Scientist: The target is 2-C-methyl-D-erythritol 2,4-cyclodiphosphate synthase, a bacterial enzyme of isoprenoid biosynthesis. Its sequence is: MIKVAIGQDSHRFEPEGSGKKLVLGGITIDGCPGLEGNSDADVVLHALTNAVSGITCVNILGEVADRMCREGITDSRAYLREALRHMKKEARILHVSISIEALRPKLSPHIERMRTSLAGLLGIEPGSIGITATTGEGLTEFGKGNGIFCTVILTADVPAE

The starting design is a 63-residue minibinder: SERIRQAEIANIQAVIAELEAMRQEVRASPAGTPEGKQRVIDQYNEDIDQLEALLERVRRRPQ

Backbone model:
């Protein structure tokens, strides 16, 4: 049975000079402030975590992730792995489509590294992960450079039962 | 097509190196419980293992 789910997340940039690293799709991107949050605030992994929860119907972001964060687990790879643990054993992620809205950083130089990082996390080929980015013509707070918005569509083949 | 394959290899190797550095940051951090830290380290190890397998598949591809 083919299931389709959507996930999204957004984070505001830290103030200039905060020193927090920007992490997107599990990789560090230099030359841009990090995102606000108690975790590493990887908005791509958070949106992907929510998309996986849309397949499993088990929410991880919120209370579960907050508890993990208070225990010192601030790496968003761990939140995604927790969501994936609720996938049925024979379920397969078929394709992941990721849309990022941001003025900064310029994302095109980093897309291949993000796809490779996500392929490792998901255990799928990089060719099954699409990433696109837009500034939205500067019409939103994200396009004005105040934060990053990410939407993920995920397709999975889930056993019936 | 050899050029595309070599670019893929270089990219996978670079991401593996970045994950190894992140894993070392977790090992060196005073934050968190030993159990929580080990869980994160194990997850980096699994991610790296999967990327090493991908690297081998790319290296073995016919040109």
């Amino acid at each position: 049975m083919i299931k389709v789910a959507i996930g999204q997340d957004s984070h505001r940039f830290e103030p200039e000079g905060s020193g927090k690293k920007l992490v997107l799709g599990g990789i560090t991107i230099d030359g841009c402030p990090g995102l606000e949050g108690n975790s590493d605030a990887d908005v791509v992994l958070h949106a992907l975590t929510n998309a996986v929860s849309g397949i499993t119907c088990v929410n991880i972001l919120g209370e579960v992730a907050d508890r993990m964060c208070r225990e010192g687990i601030t790496d968003s790879r761990a939140y995604l792995r927790e969501a994936l643990r609720h996938m049925k054993k024979e379920a397969r992620i078929l394709h992941v489509s990721i849309s990022i809205e941001a003025l900064r950083p310029k994302l095109s130089p980093h897309i291949e590294r993000m796809r490779t990082s996500l392929a490792g996390l998901l255990g799928i080929e990089p060719g099954s992960i699409g990433i696109t980015a837009t500034t939205g013509e500067g019409l939103t707070e994200f396009g004005k450079g105040n934060g990053i918005f990410c939407t993920v569509i995920l397709t999975a083949d889930v056993p019936a039962e | 097509s050899e050029r595309i394959r070599q670019a893929e290899i270089a990219n996978i190797q670079a991401v593996i190196a970045e994950l190894e550095a992140m894993r070392q940051e977790v090992r060196a951090s005073p934050a968190g419980t030993p159990e929580g830290k080990q869980r994160v380290i194990d997850q980096y190890n699994e991610d790296i293992d999967q990327l090493e397998a991908l690297l081998e598949r790319v290296r073995r591809r016919p040109q």

Where does it sit?

Colleague: Its two helices lie against a largely helical surface. The target presents basic residues such as R77, R81 and R113, small ones such as A78, T116 and G120, and loop residues including I27, D75 and P126. All structures and changes in binding here come from computation, with nothing measured.

Scientist: Each mutant is compared with the incumbent, the best design so far. What about L19K+D47P? Binder L19, in helix 1, rests against target R77. Binder D47, in helix 2, forms salt bridges with R77 and R81 and touches L121.

Colleague: It ranks far worse, and no reliable complex emerges. Lysine brings positive charge toward an arginine, while proline removes the acid and tends to break helices. Either could be responsible.

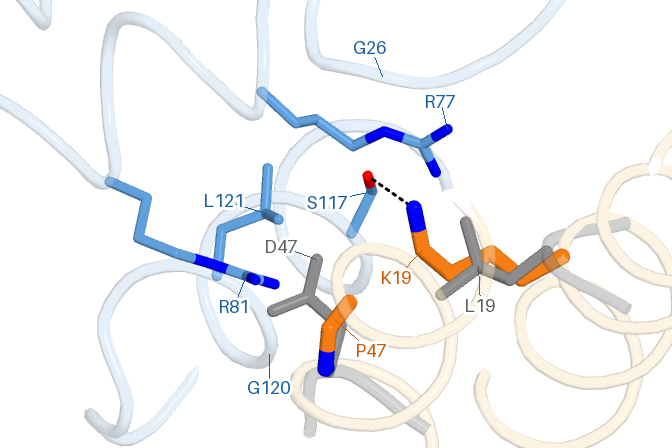
L19K+D47P near target R77, R81 and L121, with old side chains gray, new ones orange and target residues blue. In every panel, a dashed line is a polar contact in that particular model; some don't hold up in repeat predictions, and the text doesn't count them.

Scientist: And Q43M? Q43, in binder helix 2, lies against target A78 and R81.

Colleague: This mutant is predicted to bind more tightly and becomes the incumbent, so M43 carries forward. Methionine touches the same residues. Its flexible, nonpolar chain probably suits alanine's methyl group and arginine's hydrocarbon stem better than an amide does.

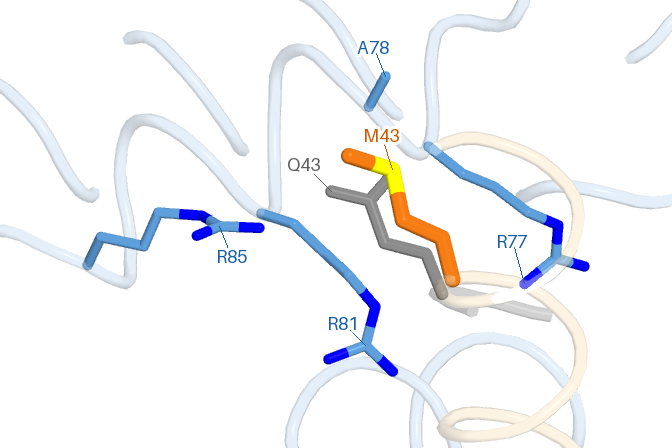
Q43M beside target R77, A78, R81 and R85.

Scientist: Binder E25, in helix 1, makes a salt bridge with target K21. What does E25R do?

Colleague: The modelled interaction gets weaker. Arginine finds no lasting partner, and binder M22 leaves target I27, although binder E18 gains a hydrogen bond to T28 and M43 reaches D75. A positive charge facing lysine is the likely problem.

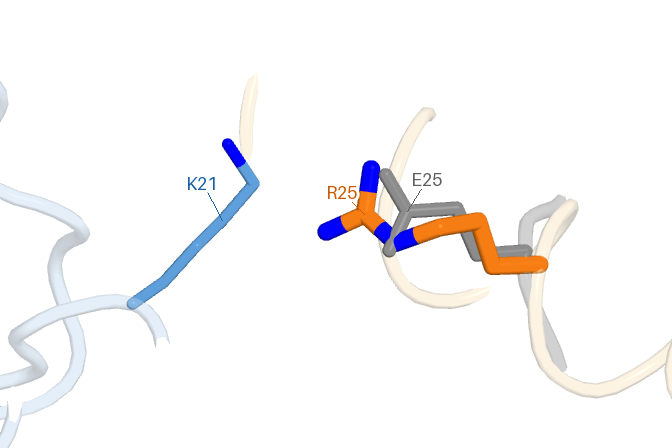
E25R with target K21.

Scientist: Take M43Y+Y44W, in helix 2. Binder M43 covers target A78 and R81, while Y44 hydrogen-bonds to D75 and leans on D75 and R77.

Colleague: It comes out far behind in the prediction, with no trustworthy placement. Enlarging both neighbors may crowd the interface, and tryptophan lacks tyrosine's hydroxyl, but their effects can't be separated.

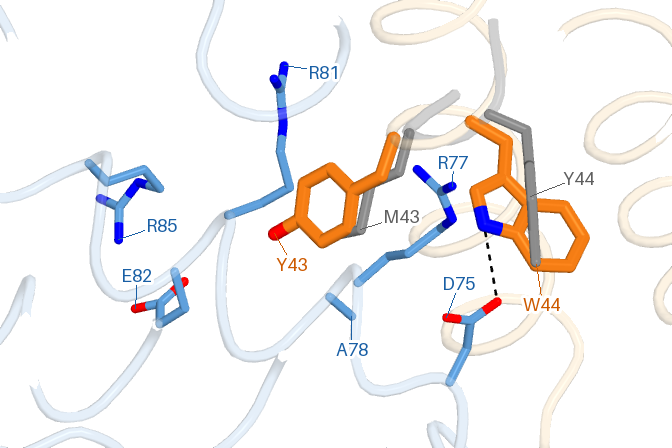
M43Y+Y44W near target D75, R77, A78 and R81.

Scientist: How about M22H+M43K? Binder M22, in helix 1, touches target I27, and M43 sits on A78 and R81.

Colleague: The pair ranks much worse, and the binding mode is uncertain. Both substitutions make a nonpolar contact polar, and lysine would also sit among the target's arginines. Those are plausible costs, though neither is isolated.

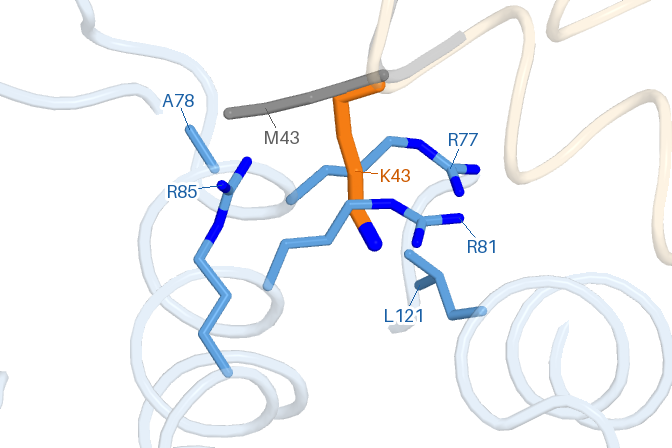
M43K laid onto the incumbent's pose, near target R77, A78 and R81.

Scientist: What happens with R39D+E46Y, in helix 2? Binder R39 pairs with target E82 in the starting design but only grazes M68 and I73 in the incumbent. E46 lies along R81 and forms a salt bridge with it.

Colleague: It is predicted to bind more weakly. D39 holds no persistent contact, and Y46 stays against R81 without the salt bridge. Losing that charge pairing could matter, though R39D may contribute too.

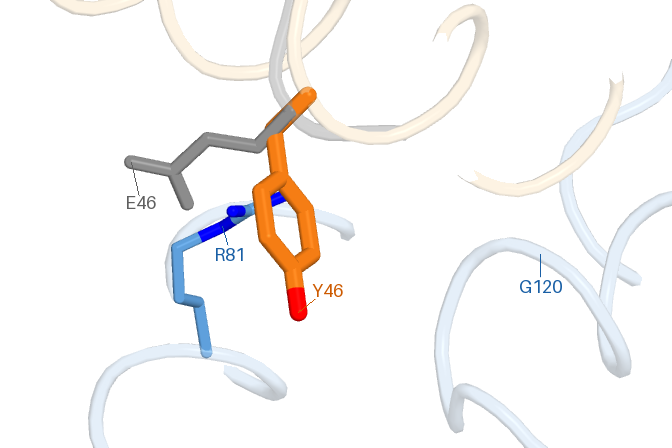
E46Y with target R81 and G120.

Scientist: Consider N11H+R61L. Binder N11, in helix 1, touches target E112 and hydrogen-bonds to its backbone and to T116. R61, in the binder's tail, has no regular partner.

Colleague: The modelled interaction gets much weaker. H11 still touches E112 but loses the hydrogen bonds, and L61 stays out of contact. Binder R39 gains a salt bridge with target E71 and M43 reaches D75, without rescuing it. The ring may be too bulky at position 11, though R61L can't be excluded.

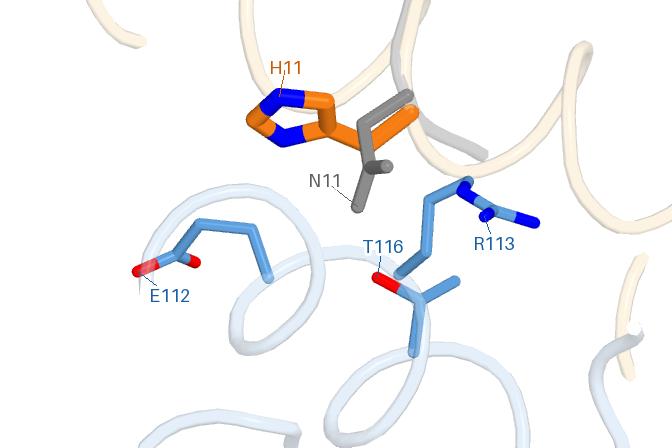
N11H beside target E112, R113 and T116.

Scientist: Binder L54, in helix 2, rests on target P126. How does L54H fare?

Colleague: It comes out behind in the prediction. Histidine only brushes E125 and P126. A flat, polar ring probably covers proline's nonpolar surface less well than leucine does.

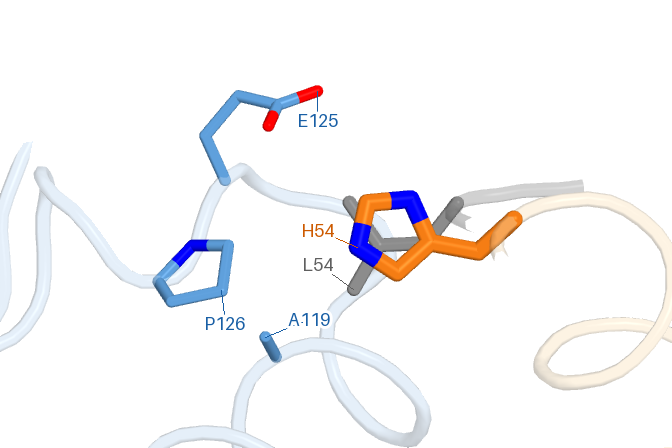
L54H near target A119, E125 and P126.

Scientist: And E25D, shortening the helix 1 acid that pairs with target K21?

Colleague: It ranks about the same, and the incumbent stays. D25 no longer holds K21. Binder N11 also loses its hydrogen bond to the E112 backbone, and binder I12 leaves T116. The K21 bridge therefore looks dispensable, suggesting that E25R suffers from adding arginine more than from losing the bridge.

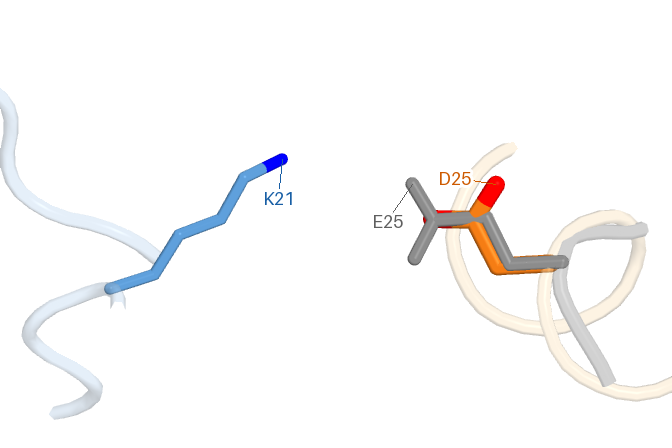
E25D with target K21.

Scientist: What about Q50L? Q50, in binder helix 2, lies against target G120.

Colleague: It is predicted to bind far more weakly. Leucine still touches G120, while binder M22 loses target I27. The contacts don't fully explain so large a drop. Glycine leaves backbone exposed, and a branched hydrocarbon may suit that polar surface poorly.

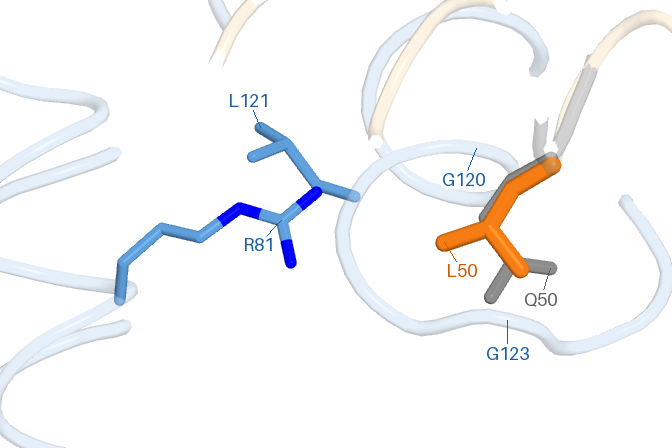
Q50L near target R81, G120, L121 and G123.

Scientist: Binder V15, in helix 1, nestles among target R113, T116 and S117. What does V15T do?

Colleague: It ranks far worse. Threonine retains only S117, and binder N11 loses its hold on E112 and T116, although M43 picks up D75. The shape is nearly unchanged, so replacing a methyl with a hydroxyl probably spoils a nonpolar fit that also seats this stretch of helix.

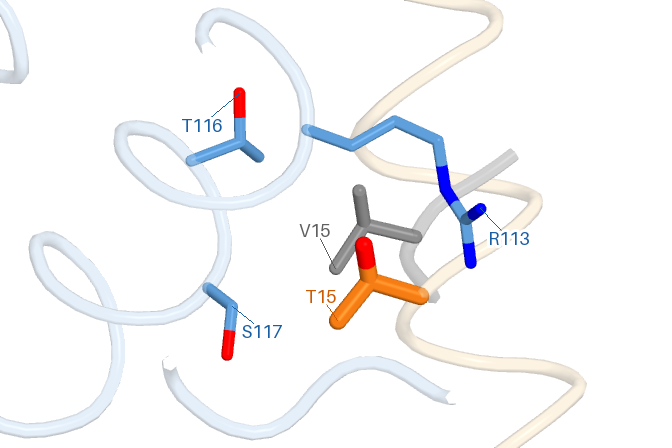
V15T with target R113, T116 and S117.

Scientist: And E18A? Binder E18, in helix 1, touches target I27, hydrogen-bonds to the T28 backbone and forms a salt bridge with R113.

Colleague: This one falls far behind in the prediction, without a dependable docked structure. Alanine can supply neither polar interaction, so the glutamate appears to be an anchor, tying a target loop and a target helix to the binder.

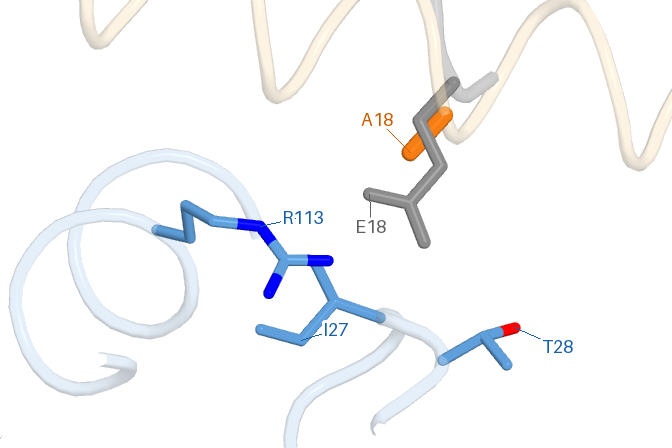
E18A laid onto the incumbent's pose, near target I27, T28 and R113.

Scientist: How does E18D+M22A compare? Both helix 1 residues touch target I27, with E18 also engaging T28 and R113.

Colleague: The modelled interaction is much weaker. D18 keeps the R113 salt bridge but loses I27 and T28, and A22 loses I27 too. Binder N11, V15 and Y44 shed contacts with target E112, R113 and R77, respectively, while binder R39 and M43 gain I73 and D75. Reach seems to matter alongside charge, though both side chains shorten at once.

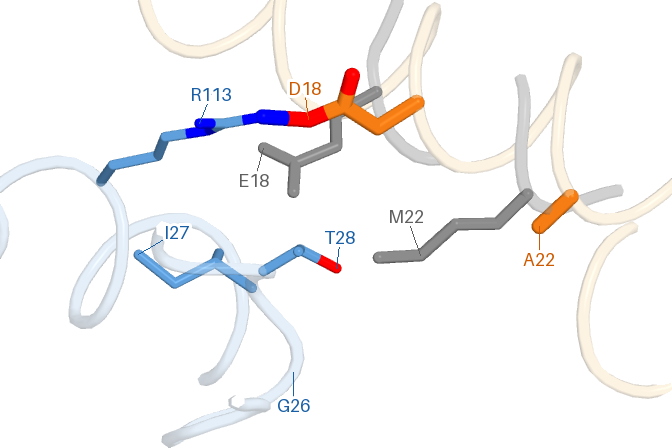
E18D+M22A beside target G26, I27, T28 and R113.

Scientist: Take Y44R. In helix 2, the binder's tyrosine hydrogen-bonds to target D75 and lies against D75 and R77.

Colleague: It ranks far worse, and the prediction can't place the binder with confidence. Arginine could in principle pair with D75, but R77 is right beside it. Tyrosine probably fits because it offers a hydrogen bond and a flat surface without charge.

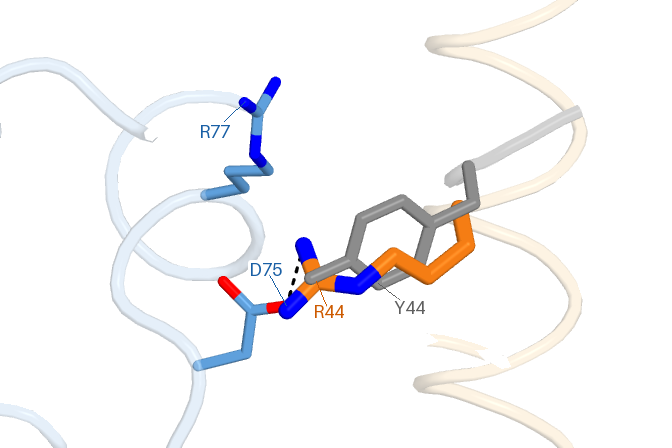
Y44R with target D75 and R77.

Scientist: What about L54V, at the helix 2 leucine resting on target P126?

Colleague: Predicted binding is far weaker. Valine merely skims E125 and P126, and binder N11 loses its contacts with target E112. Valine is shorter and less comfortable in a helix. Together with L54H, this suggests the position needs both reach and nonpolar character.

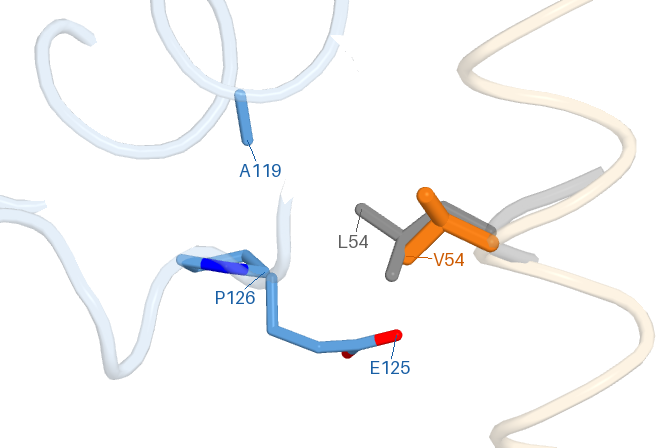
L54V near target A119, E125 and P126.

Scientist: And R39K+R57L, in helix 2? Binder R39 grazes target M68 and I73, while R57 makes a salt bridge with E125.

Colleague: It comes out well behind in the prediction. K39 only brushes I73, L57 has no stable partner, and binder N11 no longer rests against target E112. The lost E125 bridge is the more obvious suspect, but it isn't tested alone.

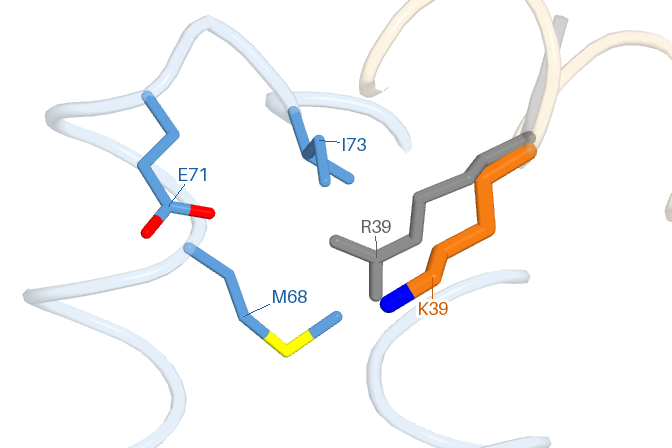
R39K near target M68, E71 and I73.

Scientist: Consider N11T+Q50N. In binder helix 1, N11 touches target E112 and hydrogen-bonds to its backbone and to T116. In helix 2, Q50 lies against G120.

Colleague: The modelled interaction gets stronger, and this becomes the incumbent, carrying T11 and N50 alongside M43. T11 gives up the hydrogen bonds but rests against E112 and R113. N50 keeps touching G120 and adds a hydrogen bond to its backbone, and binder D47 now contacts G120 too. Compact side chains may let the helices settle closer, though neither substitution can take the credit alone. The hydrogen bonds at position 11 don't appear essential.

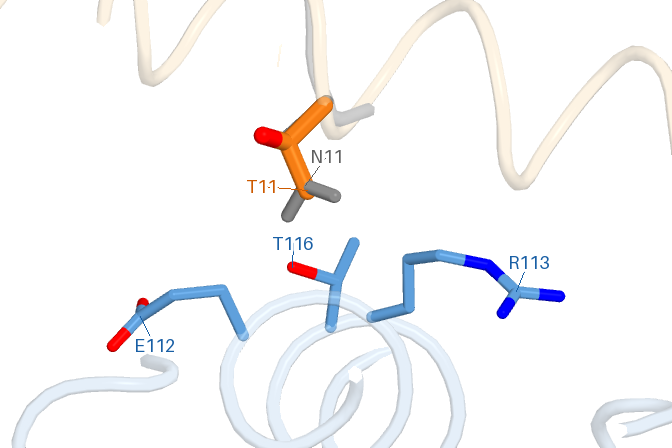
N11T beside target E112, R113 and T116.

Scientist: What does E46D do? Binder E46, in helix 2, lies along target R81 and forms a salt bridge with it.

Colleague: The prediction is essentially unchanged, so E46 stays. Aspartate keeps the salt bridge with less packing, and the backbone of binder M43 gains a hydrogen bond to R81. Given the earlier tyrosine mutant, charge may matter more than length here.

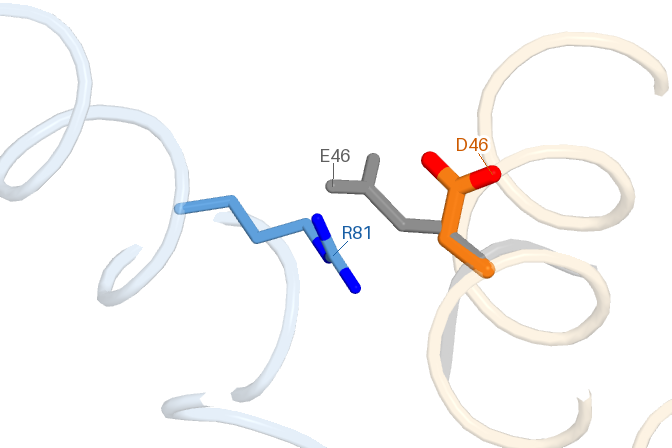
E46D with target R81.

Scientist: And R59Q? R59, late in binder helix 2, has no consistent contact with the target.

Colleague: It ranks about level, and the substitution isn't kept. Glutamine makes no lasting contact either, as one would expect for a position outside the interface.

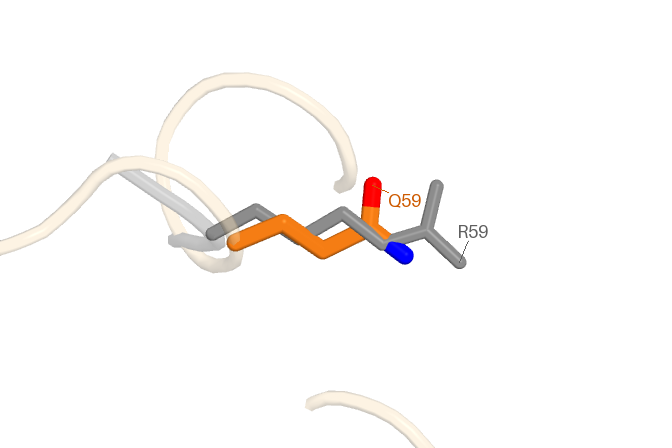
R59Q, with no target residue close enough to be drawn.

Scientist: Which design is best overall?

Colleague: The one carrying N11T+Q43M+Q50N. It ranks far better than the start, and its interface is predicted with confidence. Its sequence is: SERIRQAEIATIQAVIAELEAMRQEVRASPAGTPEGKQRVIDMYNEDIDNLEALLERVRRRPQ

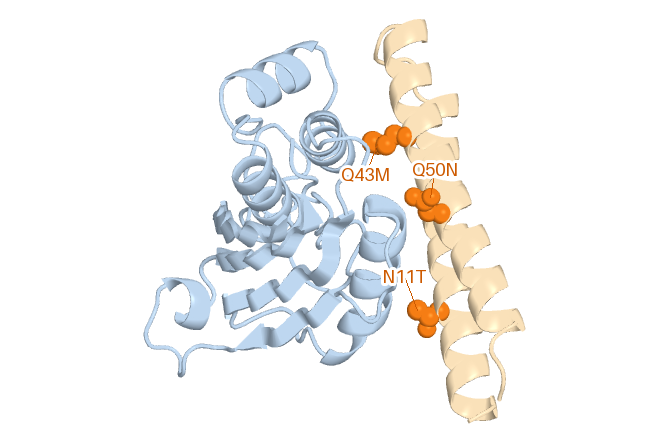
The final complex, with the target pale blue, the binder pale orange and side chains that differ from the start as orange spheres.

Scientist: So what does this target want from a binder?

Colleague: On binder helix 1, the predictions favor nonpolar valine at 15, against target R113, T116 and S117, and a full-length glutamate at 18, reaching the T28 backbone and R113. On helix 2, they favor methionine at 43 over A78 and R81, tyrosine at 44 beside D75 and R77, and leucine at 54 on P126. Compact threonine at 11 and asparagine at 50, which bonds to the G120 backbone, are favored as a pair.

Acids at binder 46 and 47 meet target R81, with 47 also meeting R77, and binder R57 pairs with target E125. These look worth keeping, although they are removed only in double mutants. Either acid serves at 25 or 46, and 59 tolerates glutamine.

The predictions disfavor positive charge facing the target's lysine and arginines, a hydroxyl at binder 15, trimming 18 or 54, histidine at 54 and leucine at 50. With less certainty, they also argue against proline within helix 2 and extra bulk at 11, 43 and 44.